The target, a transporter or possibly one domain of it, had this sequence: MAINMTQTNNPLHGITLEKLLTELVEHYGWEELGYRINIRCFNQDPSIKSSLKFLRKTEWARTKVEELYIRTKK

The starting binder was an antibody Fv with these variable domains: VH: EVQLVQSGAEVKKPGASVKVSCKASGYTFTDYNMHWVRQAPGQGLEWIGGIFFLRGKTYYRRKFQGRVTMTADTSTSTVYMELSSLRSEDTAVYYCARTIDDRGGSLLTLAYWGQGTLVTVSS VL: DVQVTQSPSSLSASVGDRVTITCRSSQSIKELLFPPYYSWYLHKPGKAPQLLIYDDTYRASGVPDRFSGSGSGTDFTLTISSLQPEDFATYYCLQALSKTLTFGQGTKVEIK

Here is the predicted structure of the unmutated complex.
């Protein structure tokens, strides 16, 4: 029996952007998160709500946040 | 096009101060952090400190704490580094460097560099 | 203060050779509050440093694909898969940890 070593699971499967961001904020805090991803919504009056609004509109920022999450979970 | 243009070479005596300027153009000045790095003759690169505009904070490497001040003038898009109580070992080329502009700017990556400013400290 | 040590300090190689430069932090994994990021720079005399690799593995714009970054924890590696004449330079790693940046001491690569 051979295991198919070419299959990969999406590490973001089943997680909402809101939950993903919430976990990052719990892990890093806003200060450290803002150092790693230097965007205004993480550095000036940050909140989950305002950050989600920005990330849903801004693909490159969302990608950066998702990459940090993957890096953090390994 | 991002450009960082530094002030010209300086010759100083021990105990004096030097202030190096770095004028930025081609981007929104306060969106990206600015750092200073030096290289003494025959030595490697050494980070001095940086300005974190979105935080309104400056951070310095511990060995320079108390001798270095980094400031910015947003009206002219210019960053300054002042190093006081100069010693011969401060002879170096001083670079300003801006963080990478893709992916929202990063505190951590120095993508754009000024041309360097030679500061010579001799008696 | 964190120290970051590169290996080797210098090397000589021929065009076409595979070159590997390693960067190691003096901090143990236990001492790190958060994982650091690494970047790599090329520096030639009379020129400003040039970014090659950022965020551990990403090539900067315009950097040839013979340059790659890899590693984890406290050990990171720059690989040049097939050395070219223009790759003669001194290479620096930069460890970024929160608000602190620390350069390695440099690796001089000489073409035979």
């Amino acid at each position: 029996m051979a295991i198919n070593m070419t299959q990969t699971n999406n590490p973001l499967h089943g997680i909402t952007l809101e939950k993903l961001l919430t976990e990052l904020v719990e892990h890093y805090g806003w200060e450290e998160l803002g150092y790693r991803i230097n965007i205004r919504c993480f550095n000036q009056d940050p909140s989950i709500k305002s950050s989600l609004k920005f990330l849903r509109k801004t693909e490159w920022a969302r990608t950066k946040v998702e990459e940090l999450y993957i890096r953090t979970k390994k | 096009e991002v450009q960082l243009v530094q002030s010209g070479a300086e010759v100083k005596k021990p105990g004096a101060s030097v202030k190096v300027s770095c004028k930025a153009s081609g981007y929104t000045f306060t969106d990206y952090n600015m750092h200073w790095v030096r290289q003494a003759p025959g030595q490697g690169l050494e980070w001095i400190g940086g300005i974190f505009f979105l935080r309104g904070k400056t951070y310095y490497r511990r060995k320079f704490q108390g001798r270095v001040t980094m400031t910015a003038d947003t009206s002219t898009s210019t960053v300054y580094m002042e190093l006081s109580s100069l010693r011969s070992e401060d002879t170096a080329v001083y670079y300003c460097a801006r963080t990478i502009d893709d992916r929202g700017g990063s505190l951590l990556t120095l993508a754009y560099w000024g041309q360097g400013t030679l500061v010579t400290v001799s008696s | 203060d964190v120290q970051v040590t590169q290996s080797p300090s210098s090397l000589s190689a021929s065009v076409g050779d595979r070159v590997t430069i390693t960067c190691r932090s003096s901090q143990s994994i236990k001492e790190l509050l958060f994982p650091p990021y690494y970047s790599w720079y090329l520096h030639k005399p009379g020129k400003a440093p040039q970014l090659l690799i950022y965020d551990d593995t990403y090539r900067a714009s315009g950097v040839p694909d013979r340059f790659s970054g890899s590693g984890s924890g406290t050990d990171f590696t720059l690989t040049i898969s097939s050395l070219q004449p223009e790759d003669f330079a001194t290479y620096y790693c930069l460890q970024a940890l929160s608000k602190t940046l620390t350069f390695g001491q440099g690796t001089k690569v000489e073409i035979k």

The site was largely helical, comprising target residues between His27 and Gln44 and a second stretch from Trp60 to Thr72. The heavy chain met target Tyr35 and the region around the Ile37–Ile39 loop, while the light chain met target Tyr28, Glu32, Tyr35, Arg36 and Arg71. Numbering is sequential along each chain and follows no antibody convention. All structures and outcomes described here were computed, not measured.

## Variant 1: heavy-chain Gly104 to Ala

Heavy-chain Gly104, in CDR-H3, only grazed target Asn38, Ile39 and Trp60. With Ala in its place, predicted affinity was essentially unchanged, and the starting sequence remained the working design. Ala made no steady contact, and neighboring residues traded a backbone hydrogen bond to target Asn38 for contacts with Trp60 and Lys64, perhaps an even exchange.

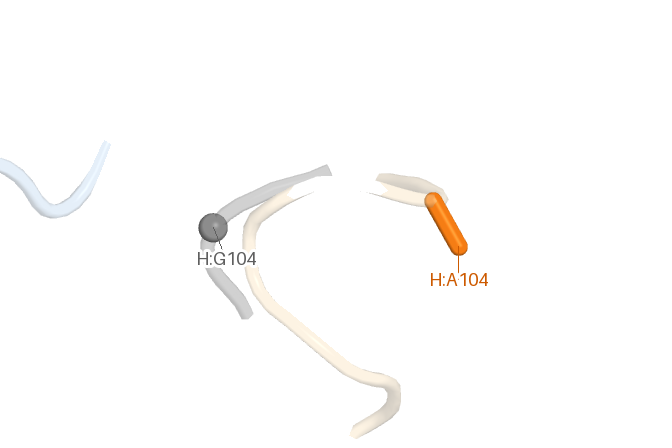
Heavy-chain Gly104 (gray) to Ala (orange), with the old binder laid onto the new pose; target residues, blue in close-ups, are too distant to appear here. Only one of the repeated predictions is pictured each time, with dashes for its possible hydrogen bonds; a bond that most other predictions lack is treated as absent in the text.

## Variant 2: light-chain Ser98 to Met

Light-chain Ser98, in CDR-L3, hydrogen-bonded to target Glu32. The predicted effect of Met was neutral, and Ser stayed. Met packed against the same glutamate, which may have compensated for the lost bond.

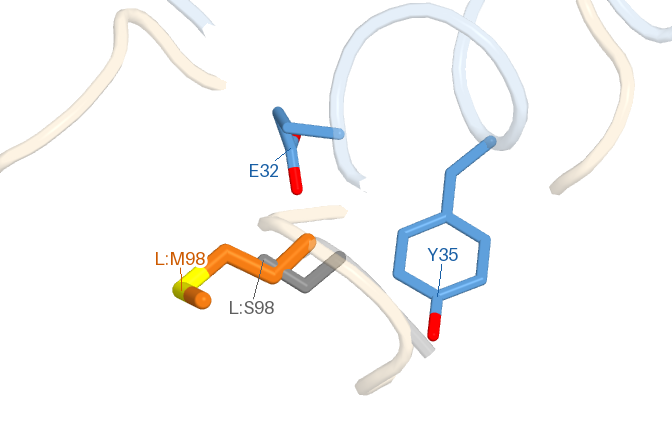
Light-chain Ser98 to Met, with target Glu32 and Tyr35.

## Variant 3: light-chain Phe34 to Tyr

Light-chain Phe34, in CDR-L1, lay against target Tyr28 and Glu32. Tyr left predicted affinity about level and was not retained. It preserved the packing and added a hydrogen bond to the target Tyr28 backbone, suggesting that the hydroxyl offered little beyond what the ring supplied.

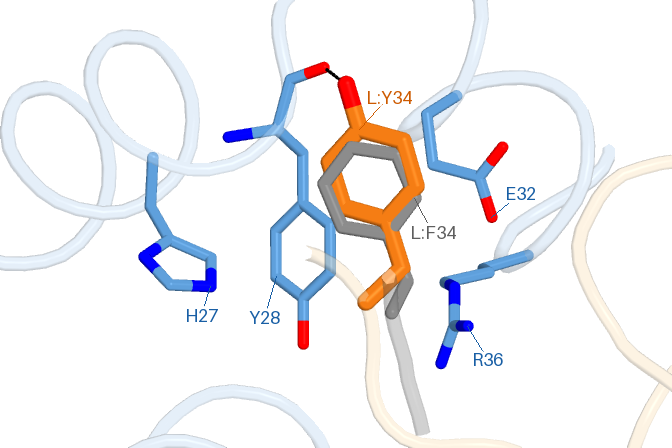
Light-chain Phe34 to Tyr, with target His27, Tyr28, Glu32 and Arg36.

## Variant 4: heavy-chain Leu54 to Asn

Heavy-chain Leu54, in CDR-H2, nestled against target Asn38, Ile39, Arg40 and Asn43, and its backbone hydrogen-bonded to Gln44. Asn was predicted to destabilize the complex, so Leu stayed. Of those contacts, only packing against target Asn43 survived. The smaller, polar amide probably could not cover this surface as a hydrophobic side chain did.

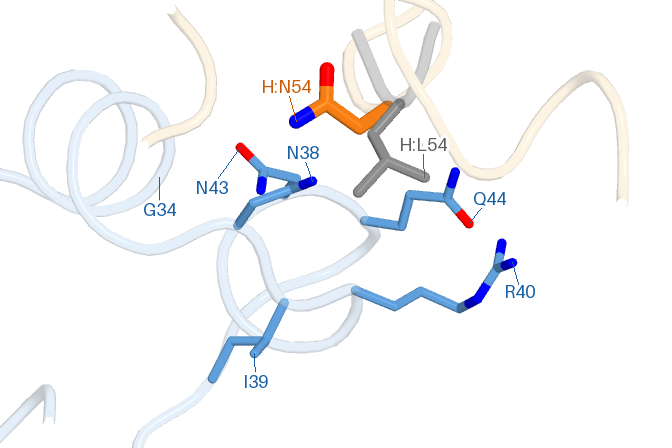
Heavy-chain Leu54 to Asn, with target Asn38, Ile39, Arg40, Asn43 and Gln44.

## Variant 5: light-chain Asp55 to Ser

Light-chain Asp55, in CDR-L2, had marginal contact with target Lys64. Predicted affinity hardly moved with Ser, which was set aside. Ser merely brushed target Arg71, and the negative charge at this position appeared dispensable.

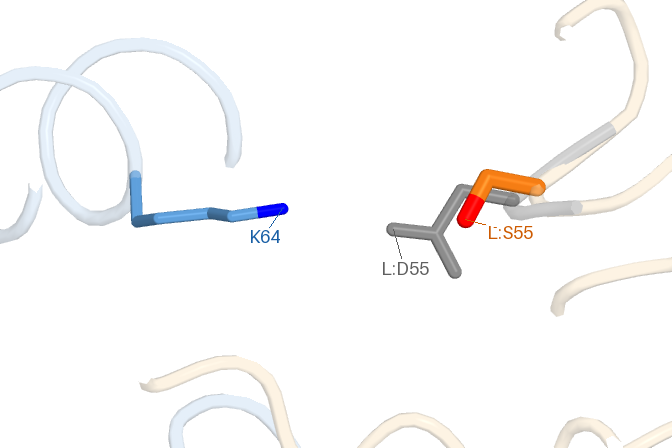
Light-chain Asp55 to Ser, with target Lys64.

## Variant 6: heavy-chain Asp102 to Leu

Heavy-chain Asp102, in CDR-H3, had no persistent target contact. Predicted affinity rose with Leu, which entered the working design.

Leu packed against target Asn38, while heavy-chain Gly105 lost its backbone bond to that residue. Heavy-chain Tyr59 and light-chain Lys99 also gained contact with target Glu31. Replacing a charge that had no target partner with nonpolar surface probably helped, although the indirect changes may have contributed.

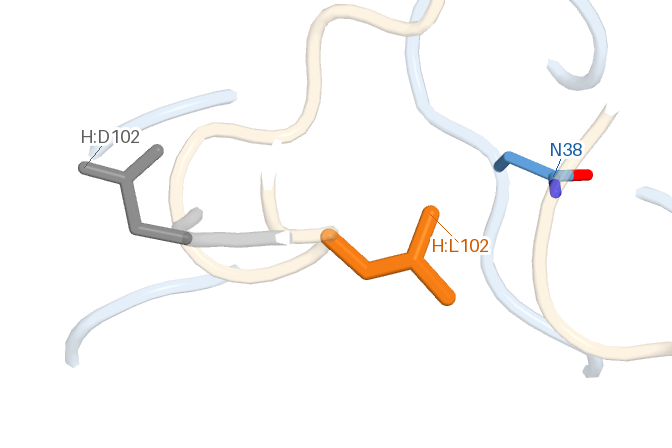
Heavy-chain Asp102 to Leu beside target Asn38, with the old binder laid onto the new pose.

## Variant 7: light-chain Leu33 to Arg

Light-chain Leu33, in CDR-L1, skimmed target His27. Arg had no appreciable predicted effect and was not kept. Its contact with that histidine was equally faint, consistent with a position on the rim of the interface.

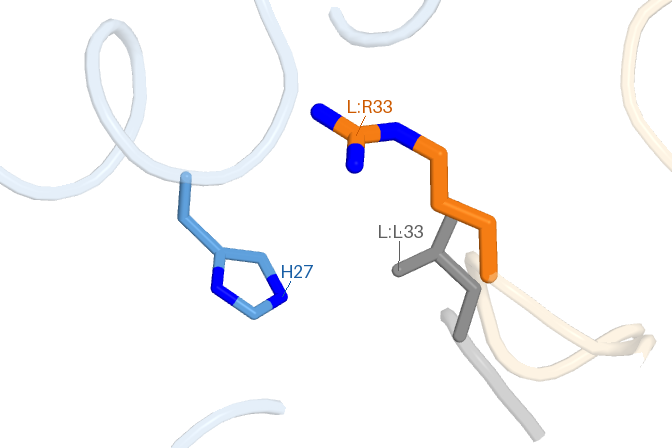
Light-chain Leu33 to Arg, with target His27.

## Variant 8: light-chain Lys99 to Thr

Light-chain Lys99, in CDR-L3, rested against target Glu31 and Tyr35 and formed a salt bridge with Glu32. Thr was expected to reduce affinity, so Lys stayed. Thr reached only target Tyr35, and heavy-chain Tyr59 lost its hydrogen bond to target Glu31. A short, neutral side chain probably lacked the reach and charge to engage this acidic patch.

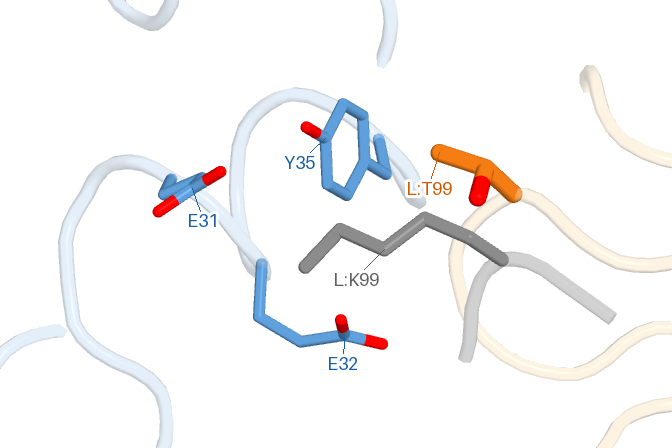
Light-chain Lys99 to Thr, with target Glu31, Glu32 and Tyr35.

## Variant 9: heavy-chain Ser106 to Tyr

Heavy-chain Ser106, in CDR-H3, made glancing contact with target Arg36 and Lys64. Predicted affinity held steady with Tyr, and the working design was unchanged. The ring only grazed target Lys64, so its extra bulk apparently found no useful surface.

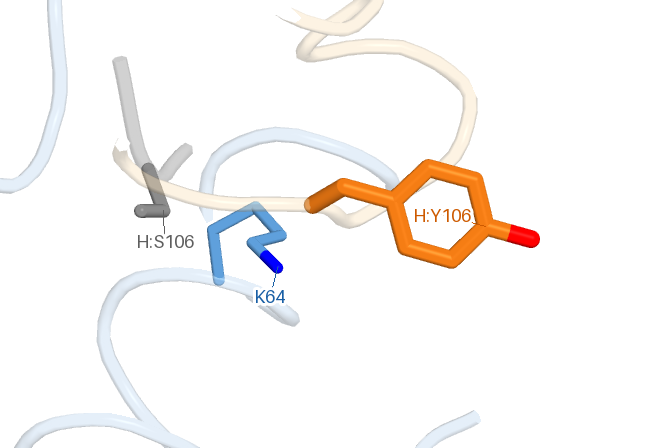
Heavy-chain Ser106 to Tyr near target Lys64, with the old binder laid onto the new pose.

## Variant 10: heavy-chain Leu107 to Ala

In the working design, heavy-chain Leu107 of CDR-H3 lay against target Asn38. Ala was predicted to stabilize the complex and was carried forward.

Ala kept that contact and formed a backbone-to-backbone hydrogen bond with target Arg36, while the heavy-chain Gly105 backbone bonded to target Lys64. Packing was lost between heavy-chain Leu102 and target Asn38, and between light-chain Lys99 and target Glu31. The smaller side chain may have let the loop backbone settle closer to the target.

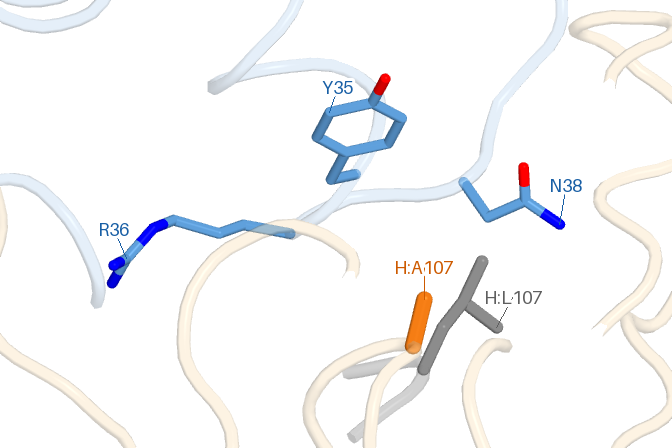
Heavy-chain Leu107 to Ala, with target Tyr35, Arg36 and Asn38.

## Variant 11: light-chain Lys99 to Arg

At this stage, light-chain Lys99 packed against target Tyr35 alone. Arg was expected neither to enhance nor to reduce affinity and was not adopted. It kept that packing and formed a salt bridge with target Glu31. Unlike Thr, Arg preserved length and positive charge, which probably explained its tolerance.

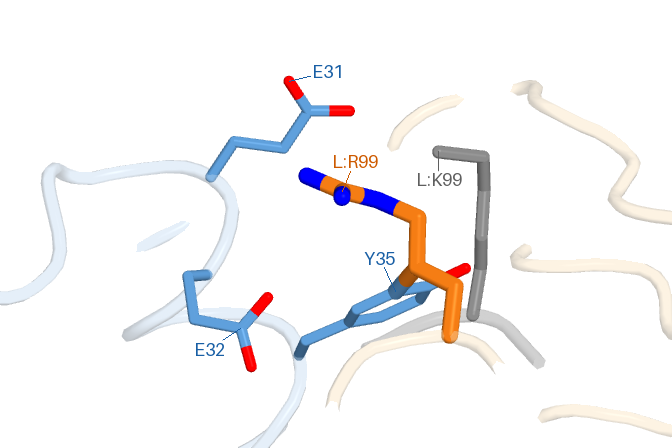
Light-chain Lys99 to Arg, with target Glu31, Glu32 and Tyr35.

## Variant 12: heavy-chain Gly105 to Tyr

Heavy-chain Gly105, in CDR-H3, hydrogen-bonded through its backbone to target Lys64. Predicted affinity fell with Tyr, and Gly was retained.

Tyr packed against and hydrogen-bonded to target Lys64 and made a backbone bond with Asn38, but heavy-chain Ala107 lost its bond to target Arg36. The contacts alone did not explain the decline; the loop may have depended on the conformational freedom of glycine.

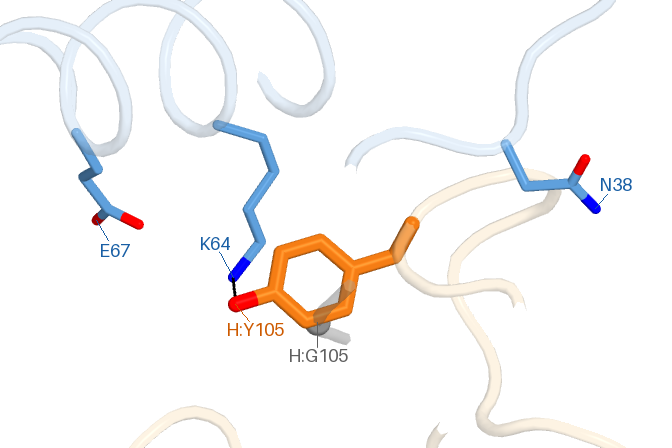
Heavy-chain Gly105 to Tyr near target Asn38, Lys64 and Glu67, with the old binder laid onto the new pose.

## Variant 13: heavy-chain Phe52 to Gln

Heavy-chain Phe52, in CDR-H2, sat against target Tyr35. The predicted effect of Gln was positive, and the substitution joined the working design.

Gln still packed against target Tyr35 and added hydrogen bonds to Asn38, Asn43 and the Gly34 backbone. Among other shifts, heavy-chain Asn33 bonded to target Asn38, light-chain Lys99 regained its salt bridge with target Glu32, and CDR-H3 lost some contact with target Trp60 and Lys64. An amide, which both donates and accepts hydrogen bonds, probably satisfied polar groups that a phenyl ring could not.

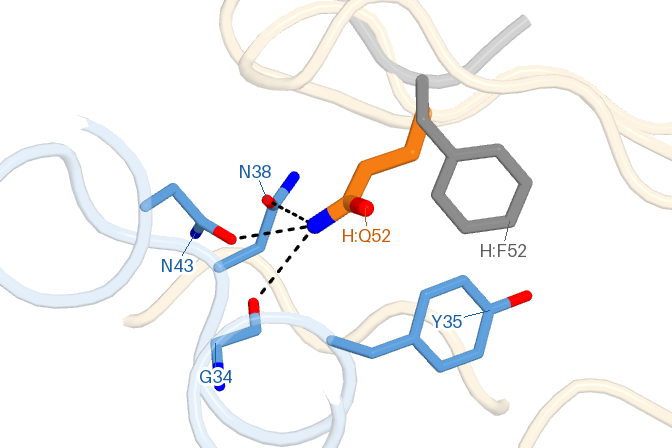
Heavy-chain Phe52 to Gln, with target Gly34, Tyr35, Asn38 and Asn43.

## Variant 14: light-chain Leu33 to Arg

Light-chain Leu33 still only brushed target His27 when this substitution recurred in the updated working design. Predicted affinity was again about the same, and Leu stayed. Arg likewise made little contact, suggesting that the position had remained peripheral.

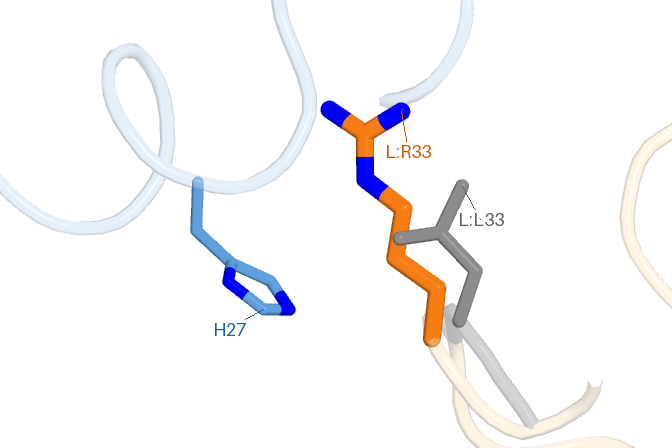
Light-chain Leu33 to Arg, with target His27.

## Variant 15: light-chain Pro35 to Val

Light-chain Pro35, in CDR-L1, touched target Tyr28 and Arg71, and its backbone hydrogen-bonded to Arg36. Val had a neutral predicted effect and was not carried forward. It lost target Tyr28 but kept the other contacts, so the proline ring itself seemed inessential.

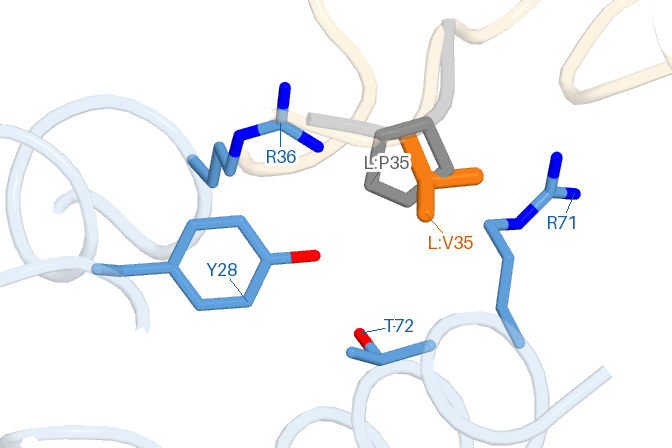
Light-chain Pro35 to Val, with target Tyr28, Arg36, Arg71 and Thr72.

## Variant 16: heavy-chain Arg103 to Lys

Heavy-chain Arg103, in CDR-H3, lay against target Trp60. Lys left the predicted stability of the complex much as it was, and Arg stayed. Lys packed against the same tryptophan, suggesting that either long, cationic side chain suited the ring. Added contacts from heavy-chain Lys57 and Leu102 brought no evident benefit.

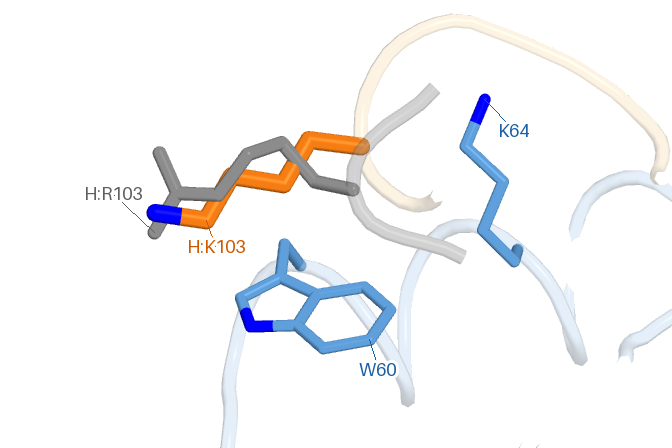
Heavy-chain Arg103 to Lys, with target Trp60 and Lys64.

## Variant 17: light-chain Phe34 to Tyr

Light-chain Phe34 now contacted target His27 as well as Tyr28 and Glu32. Predicted affinity neither rose nor fell appreciably with Tyr, so Phe remained. Tyr reproduced those contacts, again implying that the hydroxyl added little.

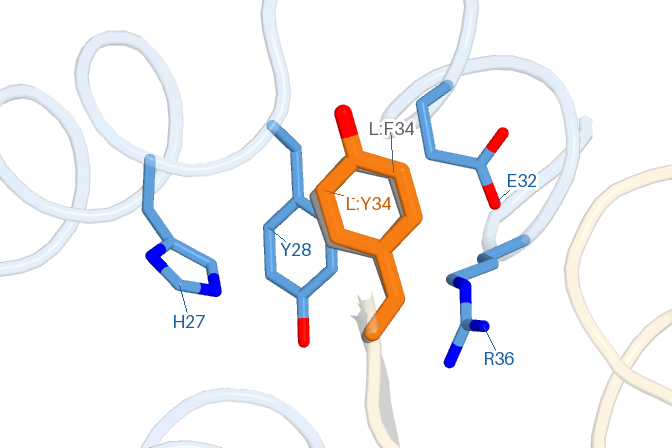
Light-chain Phe34 to Tyr, with target His27, Tyr28, Glu32 and Arg36.

## Variant 18: heavy-chain Leu54 to Phe

Heavy-chain Leu54 still covered target Asn38, Ile39, Arg40 and Asn43, with a backbone bond to Gln44. Phe made no clear difference to predicted affinity and was not adopted. Unlike Asn, it preserved all these contacts, suggesting that hydrophobic bulk mattered more than exact shape.

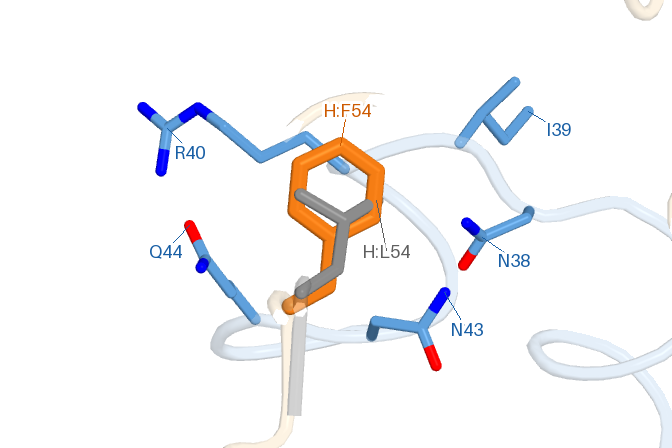
Heavy-chain Leu54 to Phe, with target Asn38, Ile39, Arg40, Asn43 and Gln44.

## The resulting design

The best design overall had this sequence: VH: EVQLVQSGAEVKKPGASVKVSCKASGYTFTDYNMHWVRQAPGQGLEWIGGIQFLRGKTYYRRKFQGRVTMTADTSTSTVYMELSSLRSEDTAVYYCARTIDLRGGSALTLAYWGQGTLVTVSS VL: DVQVTQSPSSLSASVGDRVTITCRSSQSIKELLFPPYYSWYLHKPGKAPQLLIYDDTYRASGVPDRFSGSGSGTDFTLTISSLQPEDFATYYCLQALSKTLTFGQGTKVEIK

It combined heavy-chain Asp102 to Leu, Leu107 to Ala and Phe52 to Gln. Its predicted affinity was far above that of the starting design, and its interface was modelled with confidence. CDR-H3 contacts shifted along the way: here heavy-chain Leu102 lay against target Lys64, heavy-chain Gly104 bonded to the target Asn38 backbone, and the bond from heavy-chain Ala107 to target Arg36 was no longer evident. Explanations resting on any single contact of that loop were therefore tentative.

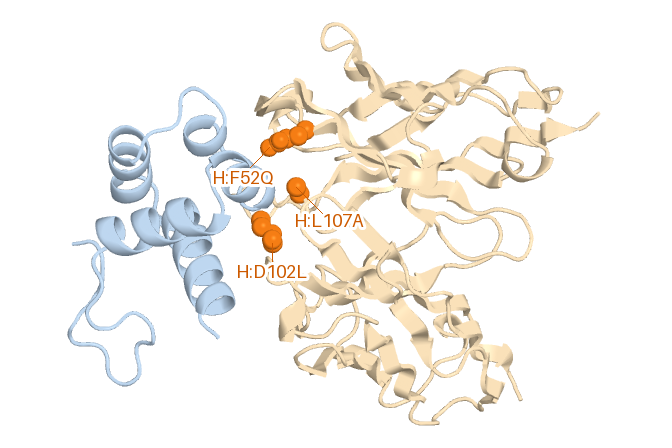
The final complex, with the target in pale blue, the binder in pale orange and side chains that differ from the start as orange spheres.

## What the predictions favored

Around target Tyr35, Asn38 and Asn43, the predictions favored a hydrogen-bonding Gln at heavy-chain 52 beside a bulky hydrophobic residue, Leu or Phe, at heavy-chain 54. Heavy-chain Asn33, Arg55 and Tyr59 supplied further hydrogen bonds but were never varied. In heavy-chain CDR-H3, the preference was for Leu over Asp at 102, Gly at 105 and a small Ala at 107, with Arg or Lys at 103 against target Trp60.

On the light chain, the predictions favored Lys or Arg at 99, facing target Glu31 and Glu32, and accepted Phe or Tyr at 34 against target Tyr28. Light-chain residues 35 to 37 and Asp56 engaged target Arg36 and Arg71 through backbone bonds, packing and a salt bridge.

Substitutions at marginal contacts, such as light-chain 33 and 55 or heavy-chain 106, offered little. The choices to avoid, on these predictions, were a small polar residue at heavy-chain 54, a short neutral one at light-chain 99 and a bulky ring at heavy-chain 105.